Side-chain replacements in a minibinder against spermine/spermidine acetyltransferase

The target is spermine/spermidine acetyltransferase: MIELKLVDESSFQAVLDLKISEADERARFVAPNVRSLADAWLYQKNEDVFPMAIYWDKQVVGFLLLEIDKDEAEYFIWRIMIGQQYQGRGYGRKTLEVLIKEAQMDRACSHITADYVVGNEKMKHLLTSLGFQETGFIEENNEVAMRLDLKKEE

The starting minibinder is: SEDEESFFAFARQFLRELKAAGKITPKQRQRLYFNSGKFWNANPELSVEEAKRKAAEIILRRIAEAQ

All structures and effects described here rest on computational prediction rather than measurement.

Trial 1 makes the replacement I58V in the binder's third helix, where isoleucine rests against target E140. Once I58V is introduced, the binder is predicted to be neither tighter nor weaker. Valine still reaches E140, which suggests that the extra carbon of isoleucine adds little. The starting design remains the best design so far.

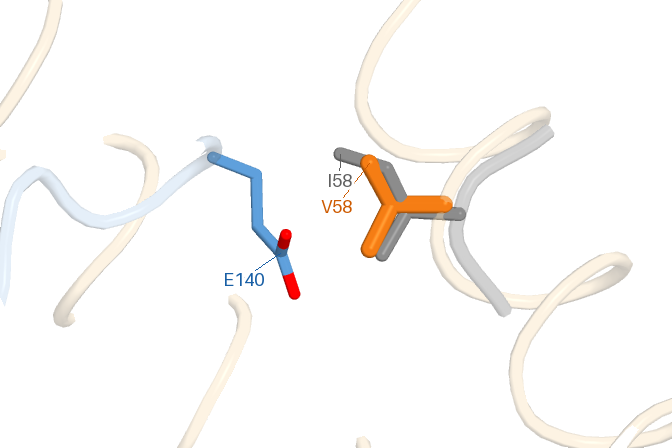
I58V beside target E140, with the old side chain in gray, the new one in orange and target residues in blue. Throughout, dashed lines are the polar contacts of just the one model drawn; a bond that most other predictions lack is treated as absent in the text.

Trial 2 tests F39M in the second helix. The phenylalanine lies against target E140, and its backbone hydrogen-bonds to target N141. The variant is expected to bind on a par with the best design so far. Methionine preserves both contacts, so a flexible nonpolar chain can apparently stand in for the ring. F39 stays.

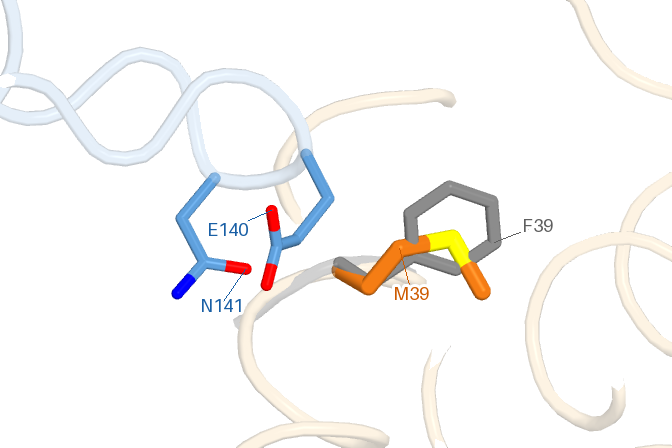
F39M with target E140 and N141.

Trial 3 moves to the first helix with R12A. The arginine touches target L42 but also brings its positive charge close to that of target R35. Under R12A, predicted binding is essentially unaffected. Alanine makes no stable contact with the target, and the loss of packing may offset the relief from repulsion. The replacement is not carried forward.

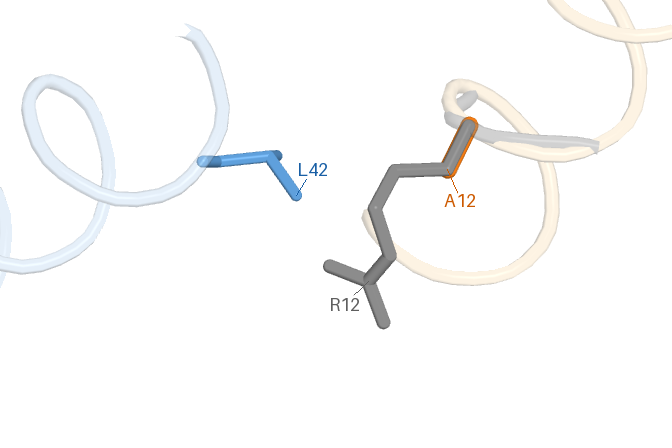
R12A with target L42.

Trial 4 introduces N35S in the second helix, where the binder's asparagine hydrogen-bonds to target N141. N35S is computed to be binding-neutral. Serine only grazes target W78 and N141, and the backbone hydrogen bond from binder P26 to target N46 also disappears. Neither hydrogen bond seems decisive in this setting. The binder keeps N35.

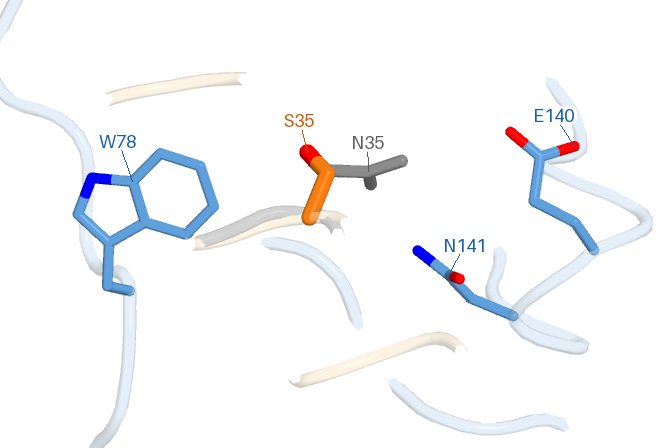
N35S among target W78, E140 and N141.

Trial 5 tests F34S. This phenylalanine extends from the middle of the second helix to meet target D39, Y43, V49 and W78. All told, the F34S variant is predicted to bind far more weakly. No reliable bound arrangement emerges, so its contacts cannot be described. A small polar serine probably cannot fill the largely hydrophobic space occupied by the ring. F34 is retained.

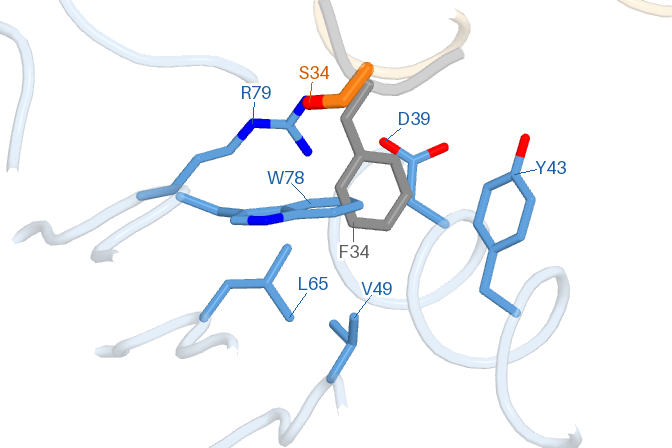
F34S with target D39, Y43, V49 and W78.

Trial 6 concerns N41R, near the end of the second helix, where asparagine only brushes target R28 and A31. The replacement helps predicted binding. Arginine lies against target A31 and forms a backbone hydrogen bond with target R28. These additions appear to outweigh the cost of approaching the positively charged target R79. The N41R variant becomes the best design so far.

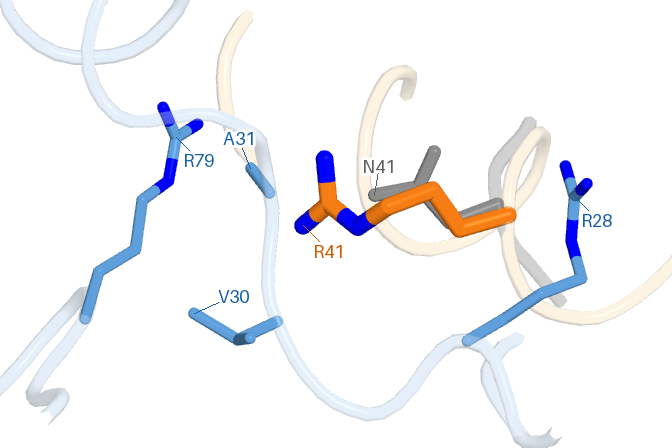
N41R with target R28, V30, A31 and R79.

Trial 7 places P26H at the start of the second helix, where the proline backbone hydrogen-bonds to target N46. With histidine in place, the modelled binding is about as tight as before. The new residue makes only glancing contact with N46, again suggesting that this hydrogen bond is dispensable. P26 stays.

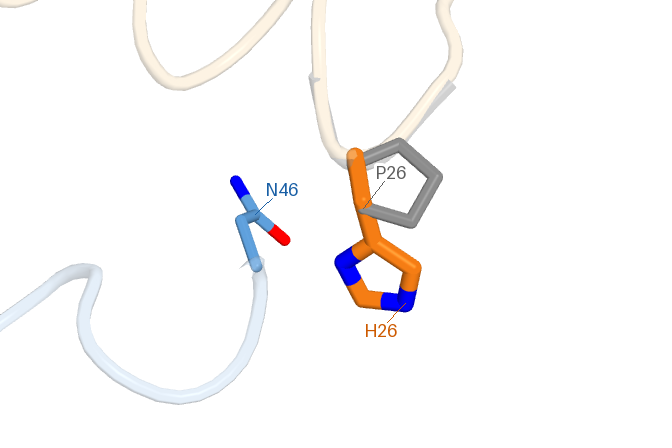
P26H beside target N46.

Trial 8 tests F39E, at the phenylalanine that contacts target E140 and bonds through its backbone to target N141. The prediction is a looser binder than the best design so far. Glutamate still touches E140, but sets one negative charge beside another and loses the bond to N141. Elsewhere, binder K38 gains a salt bridge to target D115, while binder Q30 leaves target V49. Since uncharged methionine is tolerated here, repulsion is a plausible cause. F39E is set aside.

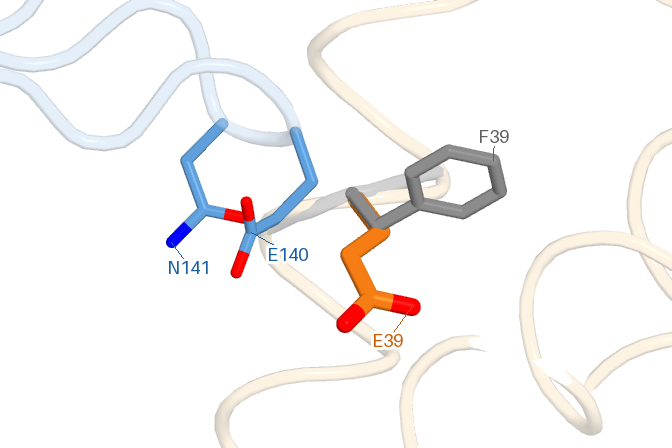
F39E with target E140 and N141.

Trial 9 makes K38Y in the second helix. The lysine runs along target W78, N141 and E143, forming a salt bridge with the last of these. Under K38Y, computed binding is far worse, and the variant cannot be placed on the target with confidence. Tyrosine lacks the charge needed for the salt bridge, and its rigid ring may fit poorly where a slender chain lies. K38 is retained.

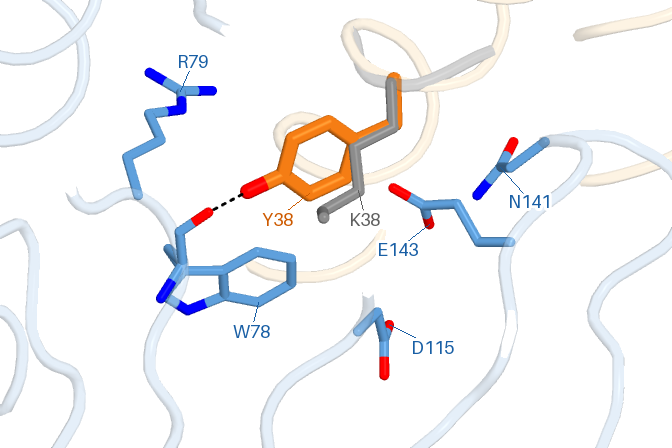
K38Y among target W78, R79, D115, N141 and E143.

Trial 10 reverses a charge with R29E, at a second-helix arginine that leans on target Y43. R29E is a predicted gain for binding. Glutamate rests on the same tyrosine, while binder R12 recovers contact with target L42 and binder K27 loses its salt bridge to target E67. These contacts do not readily explain the gain. R29E joins N41R in the best design so far.

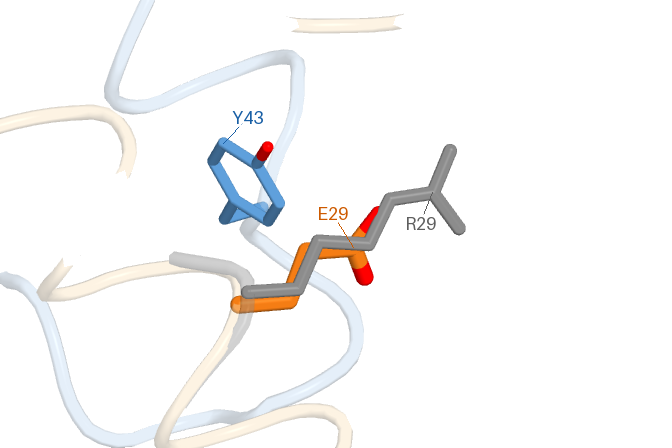
R29E beside target Y43.

Trial 11 repeats I58V on this new background, where the isoleucine still meets target E140. Overall, the variant is expected to bind much the same. Valine again keeps the contact, so either branched side chain seems adequate. I58 stays.

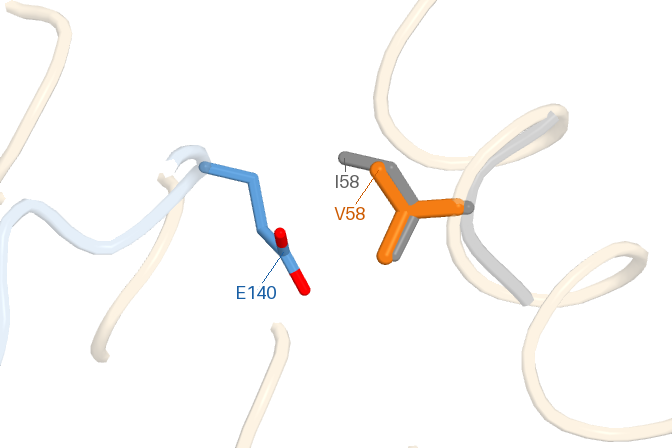
I58V beside target E140.

Trial 12 turns to E29Y, exchanging the glutamate that rests on target Y43 for an aromatic residue. It hurts predicted binding greatly. Tyrosine still touches Y43, but the surrounding contacts shift. Binder R31 and F34 pick up target F76, and binder Q30 meets target W78 as R31 leaves it. Binder R12 loses target L42, and binder P26 loses its bond to target N46. The ring may therefore alter how the whole helix sits. E29 is retained.

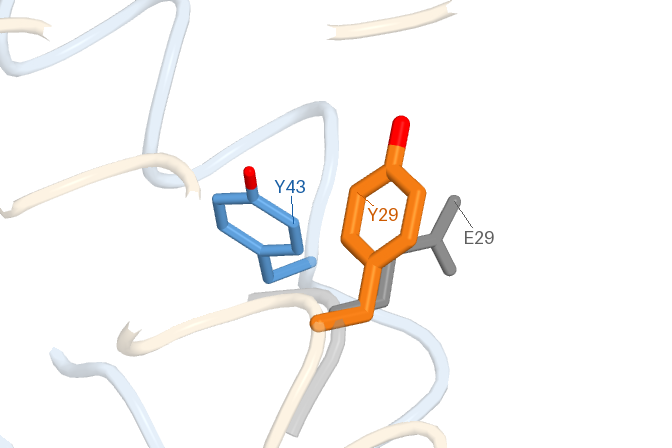
E29Y beside target Y43.

Trial 13 tests R12L, at the arginine that touches target L42 and lies near the like charge of target R35. Once R12L is introduced, the design becomes a tighter binder in the prediction. Leucine keeps the L42 contact without the charge. In addition, binder E29 gains a hydrogen bond to target Y43, and binder R31 settles against target E67. The earlier neutral result with alanine suggests that removing the charge pays only when packing is preserved. R12L is carried forward with R29E and N41R.

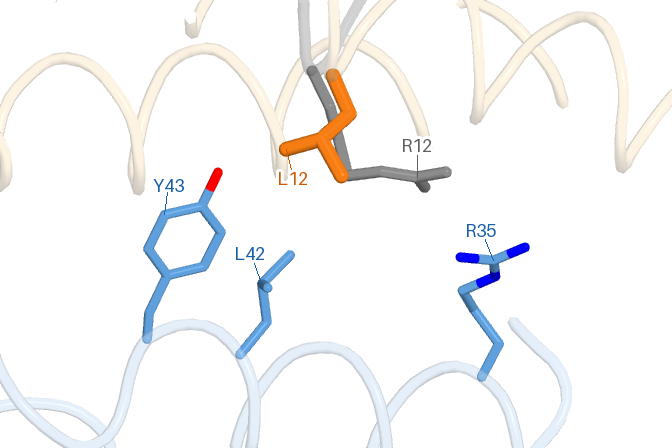
R12L with target R35, L42 and Y43.

Trial 14 makes F8A in the first helix, where the ring lies against target R35. The variant is predicted to bind more loosely than the best design so far. Alanine scarcely reaches R35, although binder R41 regains a backbone hydrogen bond with target R28. An aromatic face offers a broad surface to an arginine side chain, and a methyl group probably cannot match it. F8 stays.

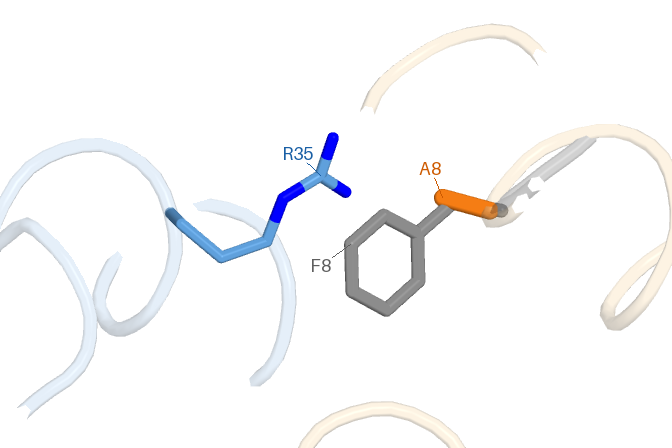
F8A beside target R35.

Trial 15, F34Y, adds a hydroxyl to the ring lodged among target D39, Y43, V49 and W78. With this replacement, modelled binding is worse. Of those four partners, tyrosine keeps only W78, while touching target F76 and hydrogen-bonding to target D115. Binder Q30 and Y33 gain hydrogen bonds, whereas binder P26 and E29 lose theirs. The hydroxyl's need for a polar partner may draw the ring out of its hydrophobic seat, a cost that the new bonds do not seem to repay. F34Y is set aside.

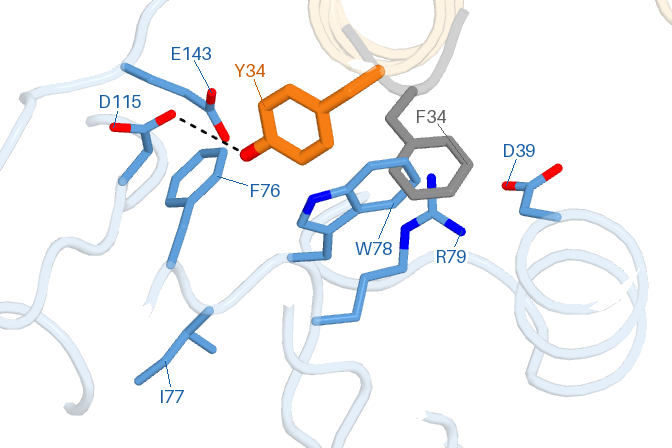
F34Y with target D39, F76, W78 and D115.

Trial 16 tests N35F, at the binder asparagine that hydrogen-bonds to target N141. N35F is a computed loss for binding. Despite its size, phenylalanine only skims target W78 and N141, while binder R41 regains its backbone bond with target R28. Serine also gives up the N141 bond, with no evident penalty, so the likelier problem is a bulky nonpolar ring that finds no useful packing. N35 is retained.

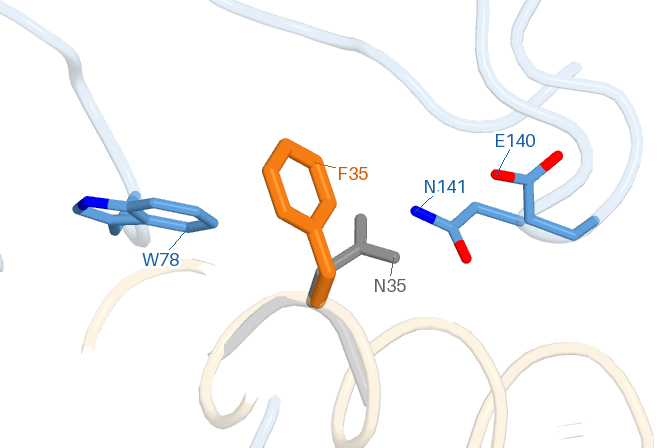
N35F among target W78, E140 and N141.

Trial 17 introduces F34Q, putting an amide in place of the ring that contacts target D39, Y43, V49 and W78. On balance, the variant is expected to bind more weakly. Glutamine touches W78 and hydrogen-bonds to target R79, but loses the other three partners. Together with serine and tyrosine, it points to a site that favors a wholly nonpolar ring. F34 stays.

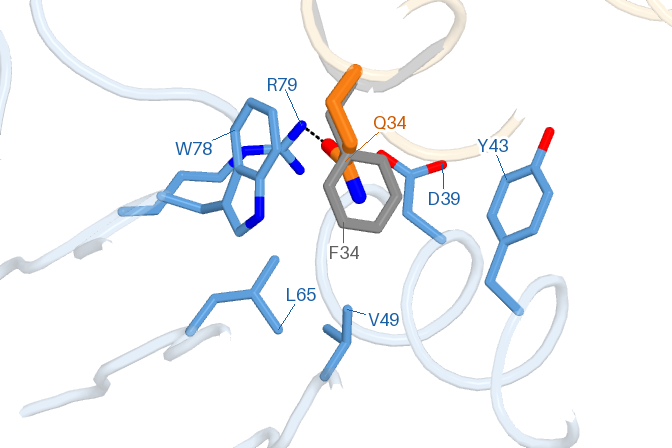
F34Q with target D39, Y43, V49, W78 and R79.

Trial 18 considers E29L, at the glutamate that now both rests on target Y43 and hydrogen-bonds to it. The replacement greatly harms predicted binding. Leucine keeps the packing but cannot make the hydrogen bond. Binder P26 loses its bond to target N46, and binder R31 its packing against target E67. Binder R41 moves away from target R79 and bonds to the backbone of target V30. Nonpolar contact with Y43 appears to be a poor substitute for the carboxylate, and E29 is retained.

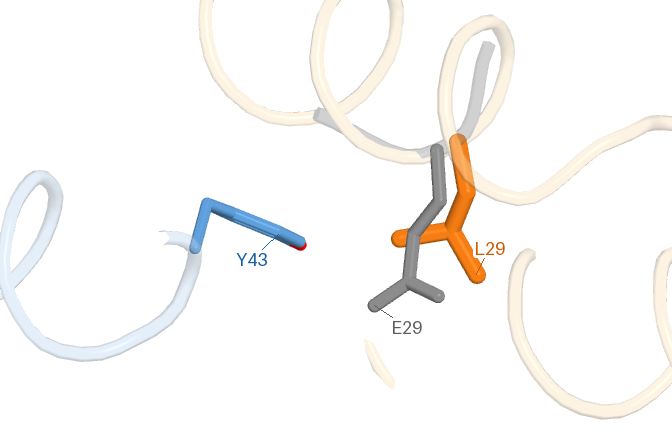
E29L beside target Y43.

Trial 19 tests E29W, at the same glutamate partner of target Y43. Once tryptophan is introduced, the binder is predicted to be far weaker. The large ring touches target L42 and Y43, while binder L12 loses L42. Binder K27 loses its salt bridge to target D48 and binder R31 its packing against target E67, although binder Q30 and Y33 gain contacts. Tryptophan may crowd its neighbors, but what it shares with tyrosine and leucine is a more hydrophobic side chain with no carboxylate, which is the likelier common cause. E29W is set aside.

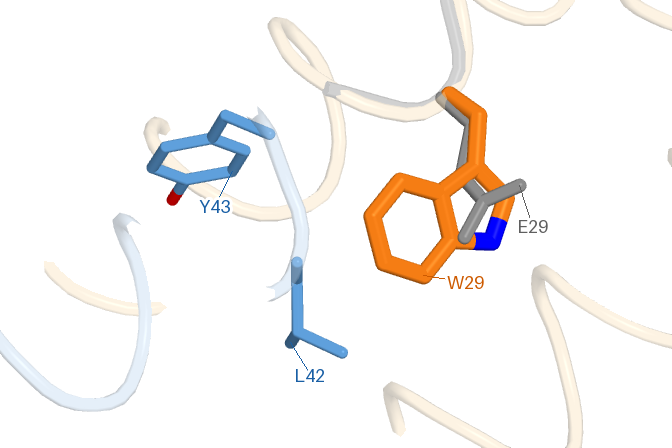
E29W with target L42 and Y43.

The best design overall carries R12L/R29E/N41R. Its interface is modelled with confidence, and it is predicted to bind far better than the starting design.

Its sequence is: SEDEESFFAFALQFLRELKAAGKITPKQEQRLYFNSGKFWRANPELSVEEAKRKAAEIILRRIAEAQ

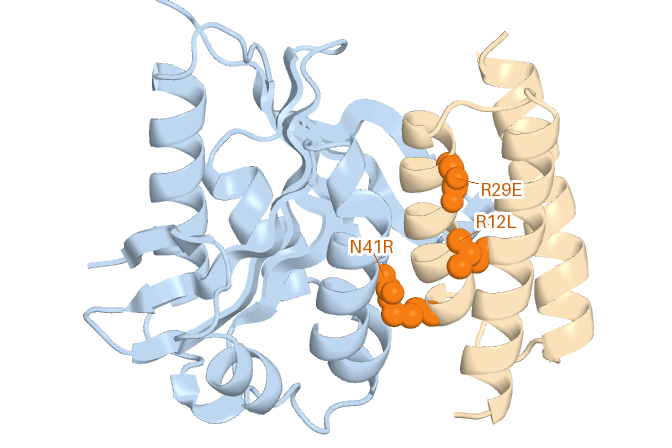
The whole final complex, with the target in pale blue, the binder in pale orange and the side chains that differ from the start as orange spheres.

The predictions favor a binder whose second helix carries most of the interface. Binder position 34 is best served by phenylalanine, set against target Y43, V49 and W78. Position 38 favors lysine, which lies along target W78 and pairs with target E143, and position 29 favors glutamate beside target Y43. Arginine at position 41 extends the contact to target A31. On the first helix, the preference is for F8 against target R35 and an uncharged leucine at position 12 against target L42.

Binder K27 and R31 form salt bridges with the acidic patch of target D48, E67, D69 and E74, binder R62 pairs with target E140, and binder Q30 and Y33 add packing and hydrogen bonds, although no trial tests these residues. There is some latitude elsewhere in the binder, since P26H, N35S, F39M and I58V each leave predicted binding about the same.

The predictions disfavor polar groups at binder position 34, tyrosine at 38, hydrophobic or aromatic side chains at 29, a negative charge at 39, a bulky ring at 35 and truncation at 8. Against this target, a new hydrogen bond or a larger side chain appears to be a poor trade when it displaces contacts that are already well seated.